# Mutations in a nanobody designed against a TfoX/Sxy family protein

The target was a TfoX/Sxy family protein: MNSTPRLLHDRFLFDAAFNEVRDIDAPVHEGAMFGCPAAFVGRHIAFCVYGSGLGIKLPAERAAALVQSGRAFAFQPYGRSAMNEWVELRIERDRVDEIAPVLAEAIRFAQRDQSGA

The starting nanobody, numbered sequentially along its chain, was: EVQLVESGGGLVQPGGSLTLSCAASGFTVSDYDMAWYRQAPGKKRELVAAILENDDPIYMDSVKGRFTISRDNAKNSVYLQMNSLRAEDTAVYYCARFGLSSSRLISWGQGTLVTVSS

Modelled complex:
């Protein structure tokens, strides 16, 4: 789709993040969201790489707490309004193991959103 | 001062069991996601299991059904019950606190060695 911005997404960062949690007890798989490499449970996205940052989908109260504490940025892909179930984390790829629990939480959140057919 | 002190490591035969303990001080364990990581010689550190603030446990596939993570809020402690141990479980095990709402993303203990050998 040519409407997708030509922002270069850090594939190595995504691979590092996915490798930390690929063996989680949940059916996580790779995919893409508007050209961003992403991790999914079924049709529900858990996290992605947008540019040089990790977009992570979490319950709104968890996302708000992270932004309020200054540990994450609001996730605003393509310059859009902040998404209230999302945060952006900036972390070097060699330190991604330190956020493995939050990536796992996003996978569990995506798994719990399987309530629809 | 945040401290995490692991104990319970040792030498055990394959098929055996160990319970690892993590005594926390300087914070309340129920306020944080807690995790166990391990690092085998020559390998990178890896997540083993996590217990979220809401007591929801998460396991890596390699340990599911054999390991159980739990939290005892009265003792301010986290545990890892390890059953059916295998040689590949040999590693230094680290207790970790993930502090999304703190100034640190993660705090580590000093580690406890588990050796599974016949």
């Amino acid at each position: 789709m040519n409407s997708t911005p030509r922002l270069l997404h850090d594939r190595f960062l995504f691979d590092a993040a996915f490798n930390e949690v690929r063996d989680i007890d949940a059916p996580v798989h790779e995919g893409a969201m508007f050209g961003c490499p992403a991790a999914f449970v079924g049709r529900h996205i858990a996290f992605c790489v947008y540019g040089s940052g990790l977009g992570i989908k979490l319950p709104a109260e968890r996302a708000a707490a992270l932004v309020q504490s200054g540990r994450a940025f609001a996730f605003q892909p393509y310059g859009r309004s902040a998404m209230n179930e999302w945060v952006e984390l900036r972390i070097e790829r060699d330190r991604v193991d330190e956020i493995a629990p939050v990536l796992a939480e996003a996978i569990r959140f995506a798994q719990r959103d399987q309530s629809g057919a | 001062e945040v401290q995490l002190v692991e104990s319970g490591g040792g030498l055990v035969q394959p098929g055996g069991s160990l319970t690892l303990s993590c005594a926390a001080s300087g914070f309340t364990v129920s306020d944080y996601d807690m995790a166990w990581y391990r690092q085998a010689p020559g390998k990178k550190r890896e997540l083993v299991a996590a217990i979220l603030e809401n007591d929801d446990p998460i396991y890596m596939d390699s340990v599911k059904g054999r390991f159980t993570i739990s939290r005892d809020n009265a003792k301010n402690s986290v545990y890892l019950q390890m059953n059916s141990l295998r040689a590949e479980d040999t590693a230094v095990y680290y207790c970790a606190r993930f502090g999304l709402s703190s100034s640190r993303l993660i705090s580590w203990g000093q580690g406890t060695l588990v050796t599974v050998s016949s």

Every structure and every effect on binding described here was computed, not measured.

Trial 1. The starting nanobody served as the first template and received D56L+I58M in CDR2. D56 had formed a salt bridge with target R108, while I58 lay against target I24, A104 and R108. The pair was predicted to weaken binding and was dropped. No reliable complex could be modelled. Loss of the salt bridge was a plausible cause, though the methionine may also have fitted poorly.

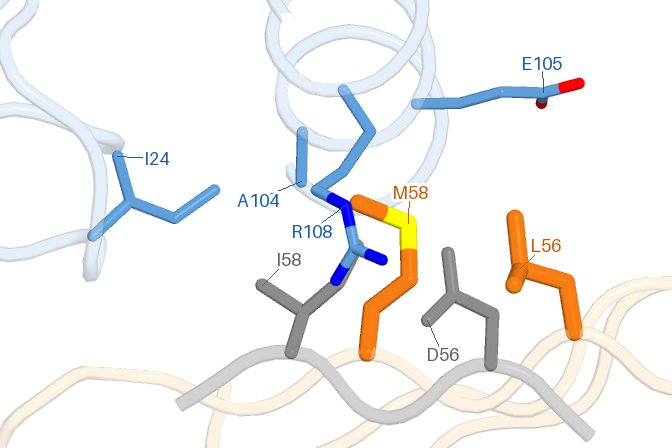
D56L+I58M beside target I24, A104, E105 and R108, with old side chains in gray, new ones in orange and target residues in blue. Only one of the repeated predictions is pictured each time, with dashes for its possible hydrogen bonds; the description keeps to bonds found in a majority of the models.

Trial 2. I106A shortened a CDR3 side chain that rested on target E98. The variant was predicted to bind more tightly and became the template. A106 made no persistent contact, and binder R104 now sat near the similarly charged target R95, so the contacts did not explain the gain. Perhaps removing a branched side chain let the loop settle more comfortably.

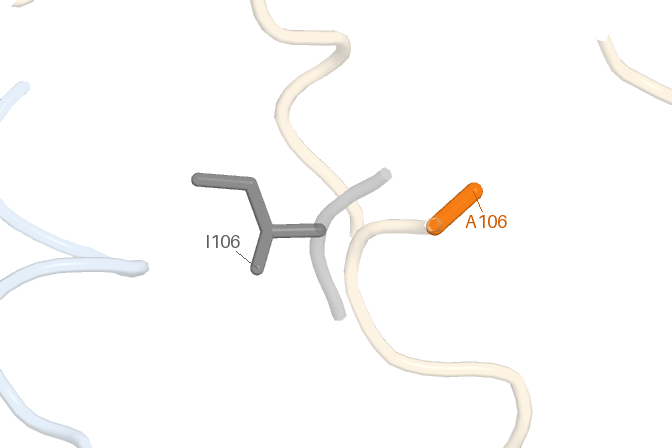
I106A, with the old binder laid onto the new pose and no target residue near enough to be drawn.

Trial 3. E53K reversed the charge of a CDR2 residue that was salt-bridged to target R62. This was predicted to be strongly deleterious, and the template was kept. The nanobody could no longer be placed with confidence, probably because an attraction to the arginine had become a repulsion.

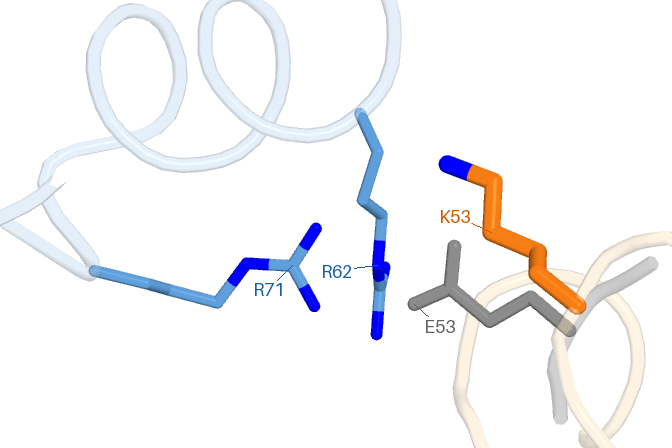
E53K with target R62 and R71.

Trial 4. D56Y+F98K replaced both the CDR2 aspartate paired with target R108 and a CDR3 phenylalanine seated on target I99 and V102. The double mutant was predicted to bind far more weakly and was discarded. It had no dependable binding mode. Either losing a salt bridge or putting a charge against a hydrophobic patch could have been costly, and the two effects could not be separated.

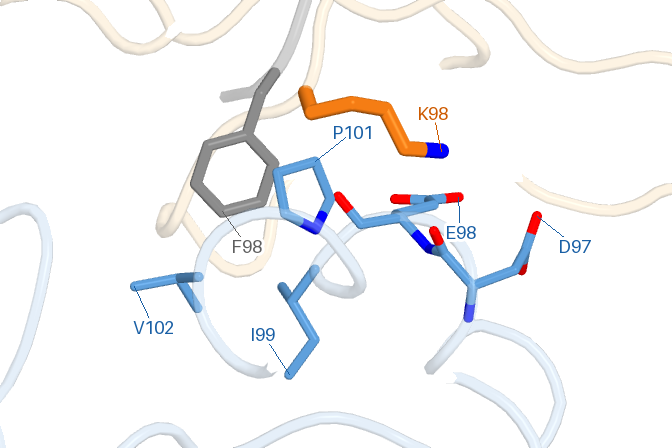
F98K with target D97, E98, I99, P101 and V102.

Trial 5. E53D kept the charge facing target R62 but shortened the side chain by one methylene. Binding was predicted to weaken, so glutamate stayed. D53 still bridged to the arginine. Elsewhere, binder L105 met target R95, binder A106 gained a backbone hydrogen bond to target E98, and binder R104 no longer lay close to target R95. None of this obviously accounted for the loss, although the shorter acid may have reached its partner with poorer geometry.

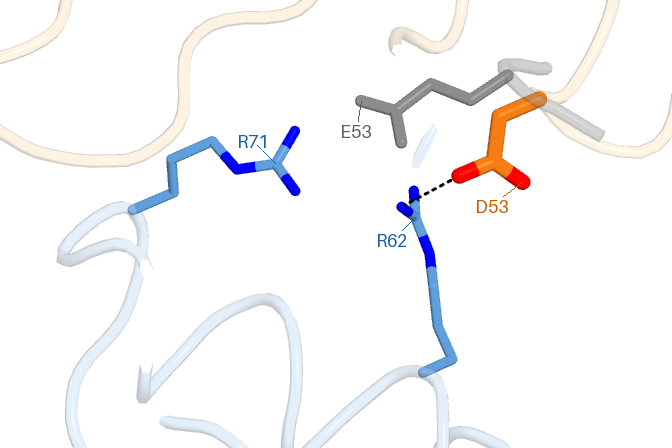
E53D with target R62 and R71.

Trial 6. L52D+R104E introduced an acid into each of CDR2 and CDR3. L52 had leaned on target E105, and R104 had been near target R95. Together the mutations were predicted to weaken binding greatly, and neither was retained. No convincing complex emerged. An aspartate next to target E105 may have been repelled, masking any benefit from an acid near target R95.

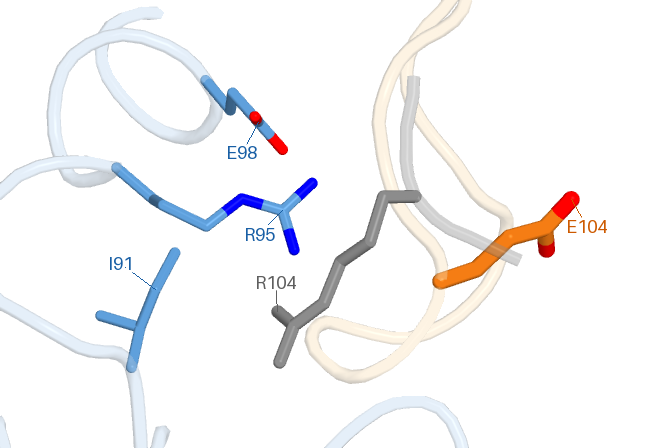
R104E with target I91, R95 and E98, the variant laid onto the earlier design's pose.

Trial 7. F98Y added a hydroxyl to the CDR3 ring that sat on target I99 and V102. The mutation was predicted to be highly deleterious and was rejected. The binding geometry became uncertain. A likely reason was that this nonpolar site made the hydroxyl shed water without offering a good hydrogen bond in return.

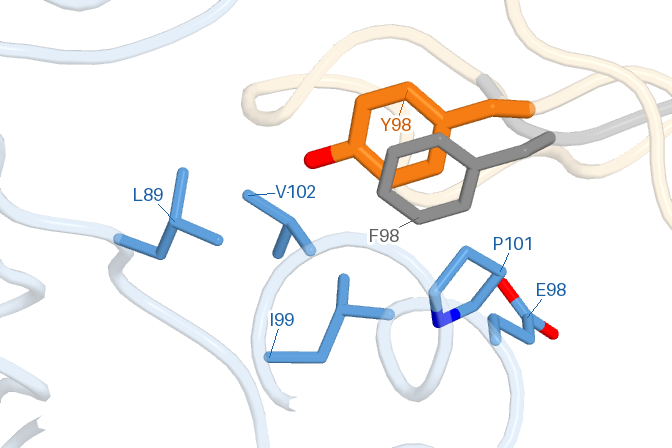
F98Y with target L89, E98, I99, P101 and V102.

Trial 8. L52R+P57Q altered the CDR2 leucine against target E105 and the proline whose backbone hydrogen-bonded to target R108. The variant was predicted to bind much more weakly, leaving the template unchanged. Although arginine could in principle have paired with target E105, there was no trustworthy complex to inspect. Position 52 may have suited nonpolar packing better than either charge, or losing proline may have loosened the backbone. Neither mutation was tested alone.

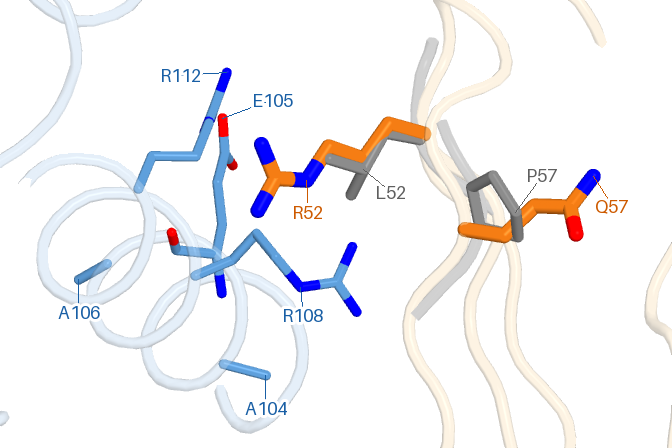
L52R+P57Q with target A104, E105, R108 and R112, the variant laid onto the earlier design's pose.

Trial 9. In CDR1, D33Y replaced an aspartate that bridged to target R62 but also lay near the acidic target E105. It was predicted to be deleterious and was not carried forward. Y33 hydrogen-bonded to both residues and pressed against target P101, V102 and E105, while binder M60 lost contact with target V21. The added contacts apparently did not repay the loss of the salt bridge and of that framework packing.

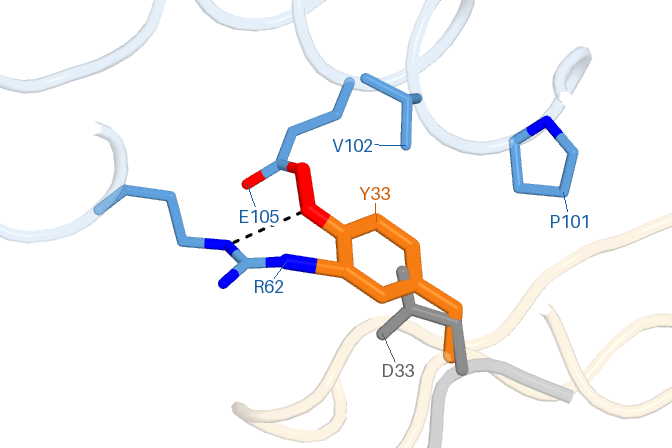
D33Y with target R62, P101, V102 and E105.

Trial 10. L105Y exchanged a CDR3 leucine, which in this template touched target E98, for a larger aromatic residue. This was predicted to strengthen binding, and it joined I106A in the template. Y105 reached target I91 as well as E98. Binder A106 and framework W108 also settled against target E98, the former adding a backbone hydrogen bond, and binder R104 was no longer close to target R95. The ring probably helped seat this whole stretch of the nanobody.

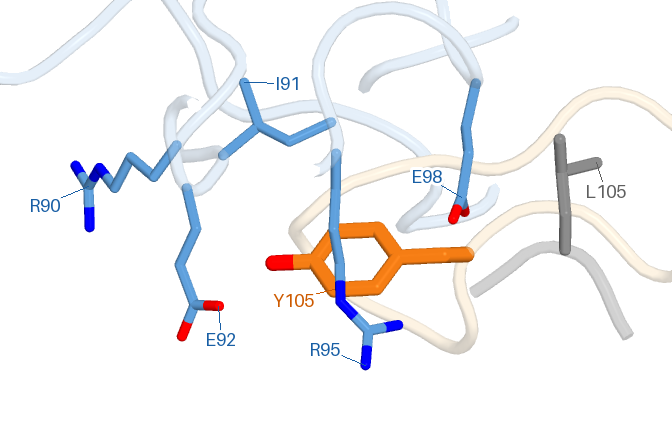
L105Y with target R90, I91, E92, R95 and E98, the old binder laid onto the new pose.

Trial 11. D56F put a phenyl ring in place of the CDR2 aspartate, by then paired with both target R108 and R112. The mutant was predicted to bind more weakly and was set aside. F56 found no lasting partner, and the backbone hydrogen bond from binder P57 to target R108 disappeared. This single mutation suggested that the acid anchored the loop, consistent with both earlier double mutants that lacked it.

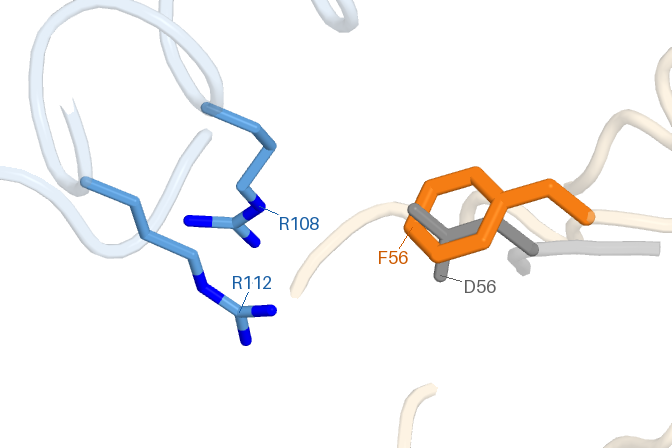
D56F with target R108 and R112.

Trial 12. F98W+L100S enlarged one CDR3 side chain and shrank another. F98 had contacted target I99 and V102, and L100 had lain against target R71 and L89. The combination was predicted to be beneficial, and both mutations entered the template. W98 kept the phenylalanine's partners and extended to target L66, S100 only grazed target R71, and binder Y105 gained a hydrogen bond to target E92. Fuller coverage of the hydrophobic patch was an attractive explanation, but the serine may have contributed too, perhaps by making room.

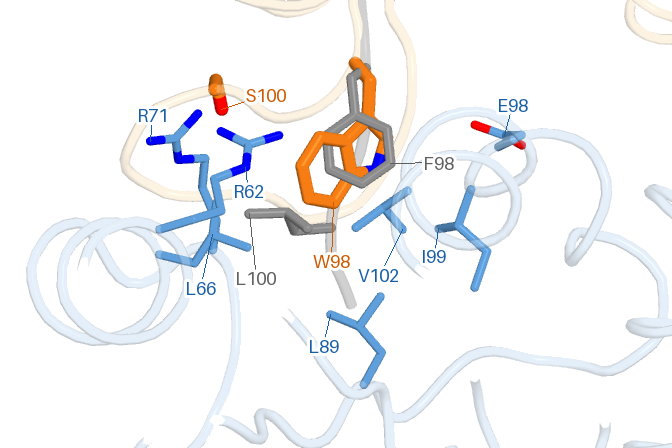
F98W+L100S with target L66, R71, L89, I99 and V102.

Trial 13. G99Q gave a side chain to a CDR3 glycine that had only brushed target R71. It was predicted to weaken binding sharply, so glycine remained. Q99 made no stable contact, and although binder W98 picked up target L89, binder Y105 lost its hydrogen bond to target E92. Glycine allows backbone angles that other residues resist, and the loop may have depended on that freedom.

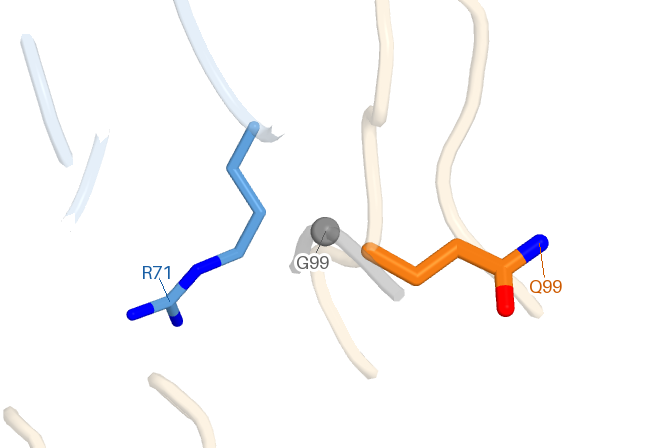
G99Q with target R71.

Trial 14. W98Y substituted a phenol for the indole spanning target L66, I99 and V102. The variant was predicted to bind far more weakly, and tryptophan was kept. Y98 still met target I99 and V102 but no longer reached L66. Since tyrosine had also fared much worse than phenylalanine, an ill-suited hydroxyl probably mattered alongside the smaller ring.

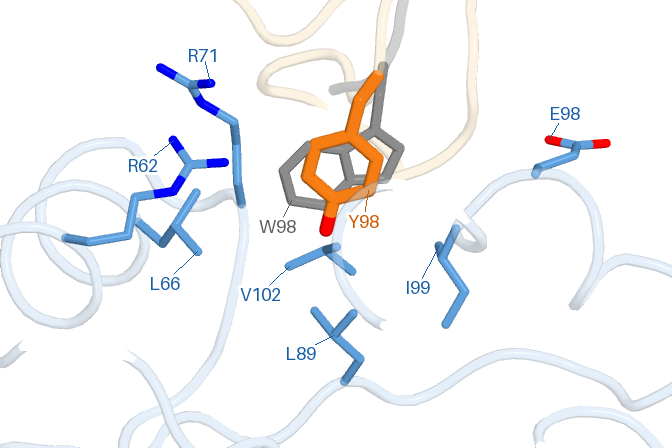
W98Y with target L66, R71, L89, I99 and V102.

Trial 15. A35W placed a large ring at a CDR1 position that had made only marginal contact with target P101. The mutation was predicted to be deleterious and was not adopted. W35 and binder Y37 both came to rest on that proline, but binder A50 lost contact with it. Binder W98 also parted from target I99, and the hydrogen bond from binder Y105 to target E92 broke. The added bulk seemed to displace neighbours that already fitted well.

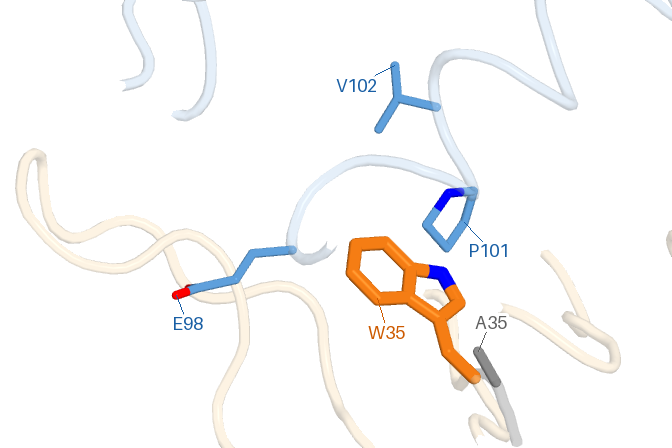
A35W with target E98, P101 and V102.

Trial 16. R104K preserved the positive charge of a CDR3 residue that skimmed target R71, L89, R90 and I99. The exchange was predicted to be essentially neutral, and the template kept its arginine. K104 made only glancing contact with target R90 and I99, suggesting that the guanidinium group had offered little that lysine could not.

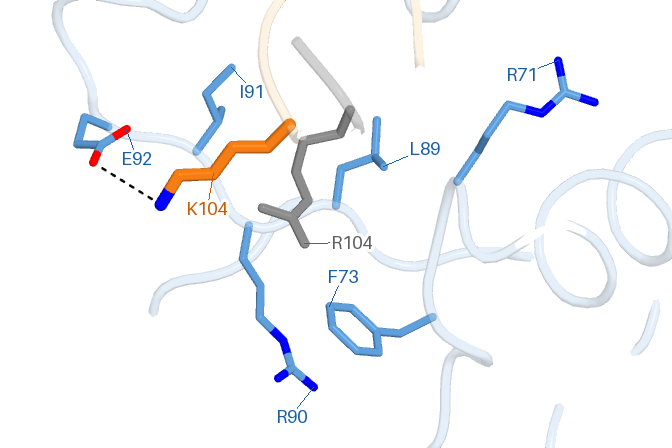
R104K with target R71, F73, L89, R90, I91 and E92.

The best design carried F98W+L100S+L105Y+I106A, all in CDR3. Its interface was modelled with confidence, and it was predicted to bind far more tightly than the starting nanobody.

Its sequence was: EVQLVESGGGLVQPGGSLTLSCAASGFTVSDYDMAWYRQAPGKKRELVAAILENDDPIYMDSVKGRFTISRDNAKNSVYLQMNSLRAEDTAVYYCARWGSSSSRYASWGQGTLVTVSS

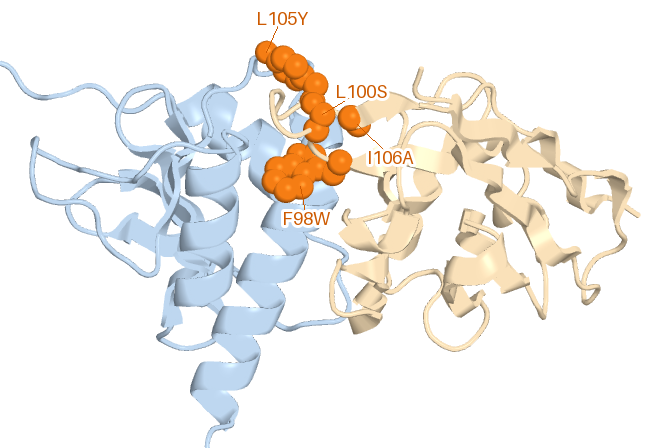
The whole final complex, with the target in pale blue, the binder in pale orange and the side chains of F98W+L100S+L105Y+I106A as orange spheres.

Against this target, the predictions favored aromatic packing from CDR3 supported by acids in CDR1 and CDR2. Binder position 98 called for a large, mostly nonpolar ring over target L66, I99 and V102, with tryptophan doing best in combination with S100. Tyrosine at binder position 105 lay against target I91 and R95 and hydrogen-bonded to target E92, while a small residue at 106 sat against target E98. The favored acids were binder D33 facing target R62, the full-length glutamate E53 facing target R62 and R71, and D56 facing target R108 and R112.

The framework supplied further modelled contacts, although no mutation tested them. Binder Y37 and R45 met target D97, L47 met target A100, W108 met target E98, and M60, D61 and K64 ran along the target stretch from V21 to D25.

The predictions argued against removing the three loop acids, shortening or reversing the one at binder position 53, placing tyrosine at 98, replacing G99 with glutamine, or crowding position 35. Charges at binder positions 52 and 98 also looked unfavorable, but were tried only in double mutants. Extra local contacts did not improve predicted binding when they cost a salt bridge or disturbed the seating of CDR3.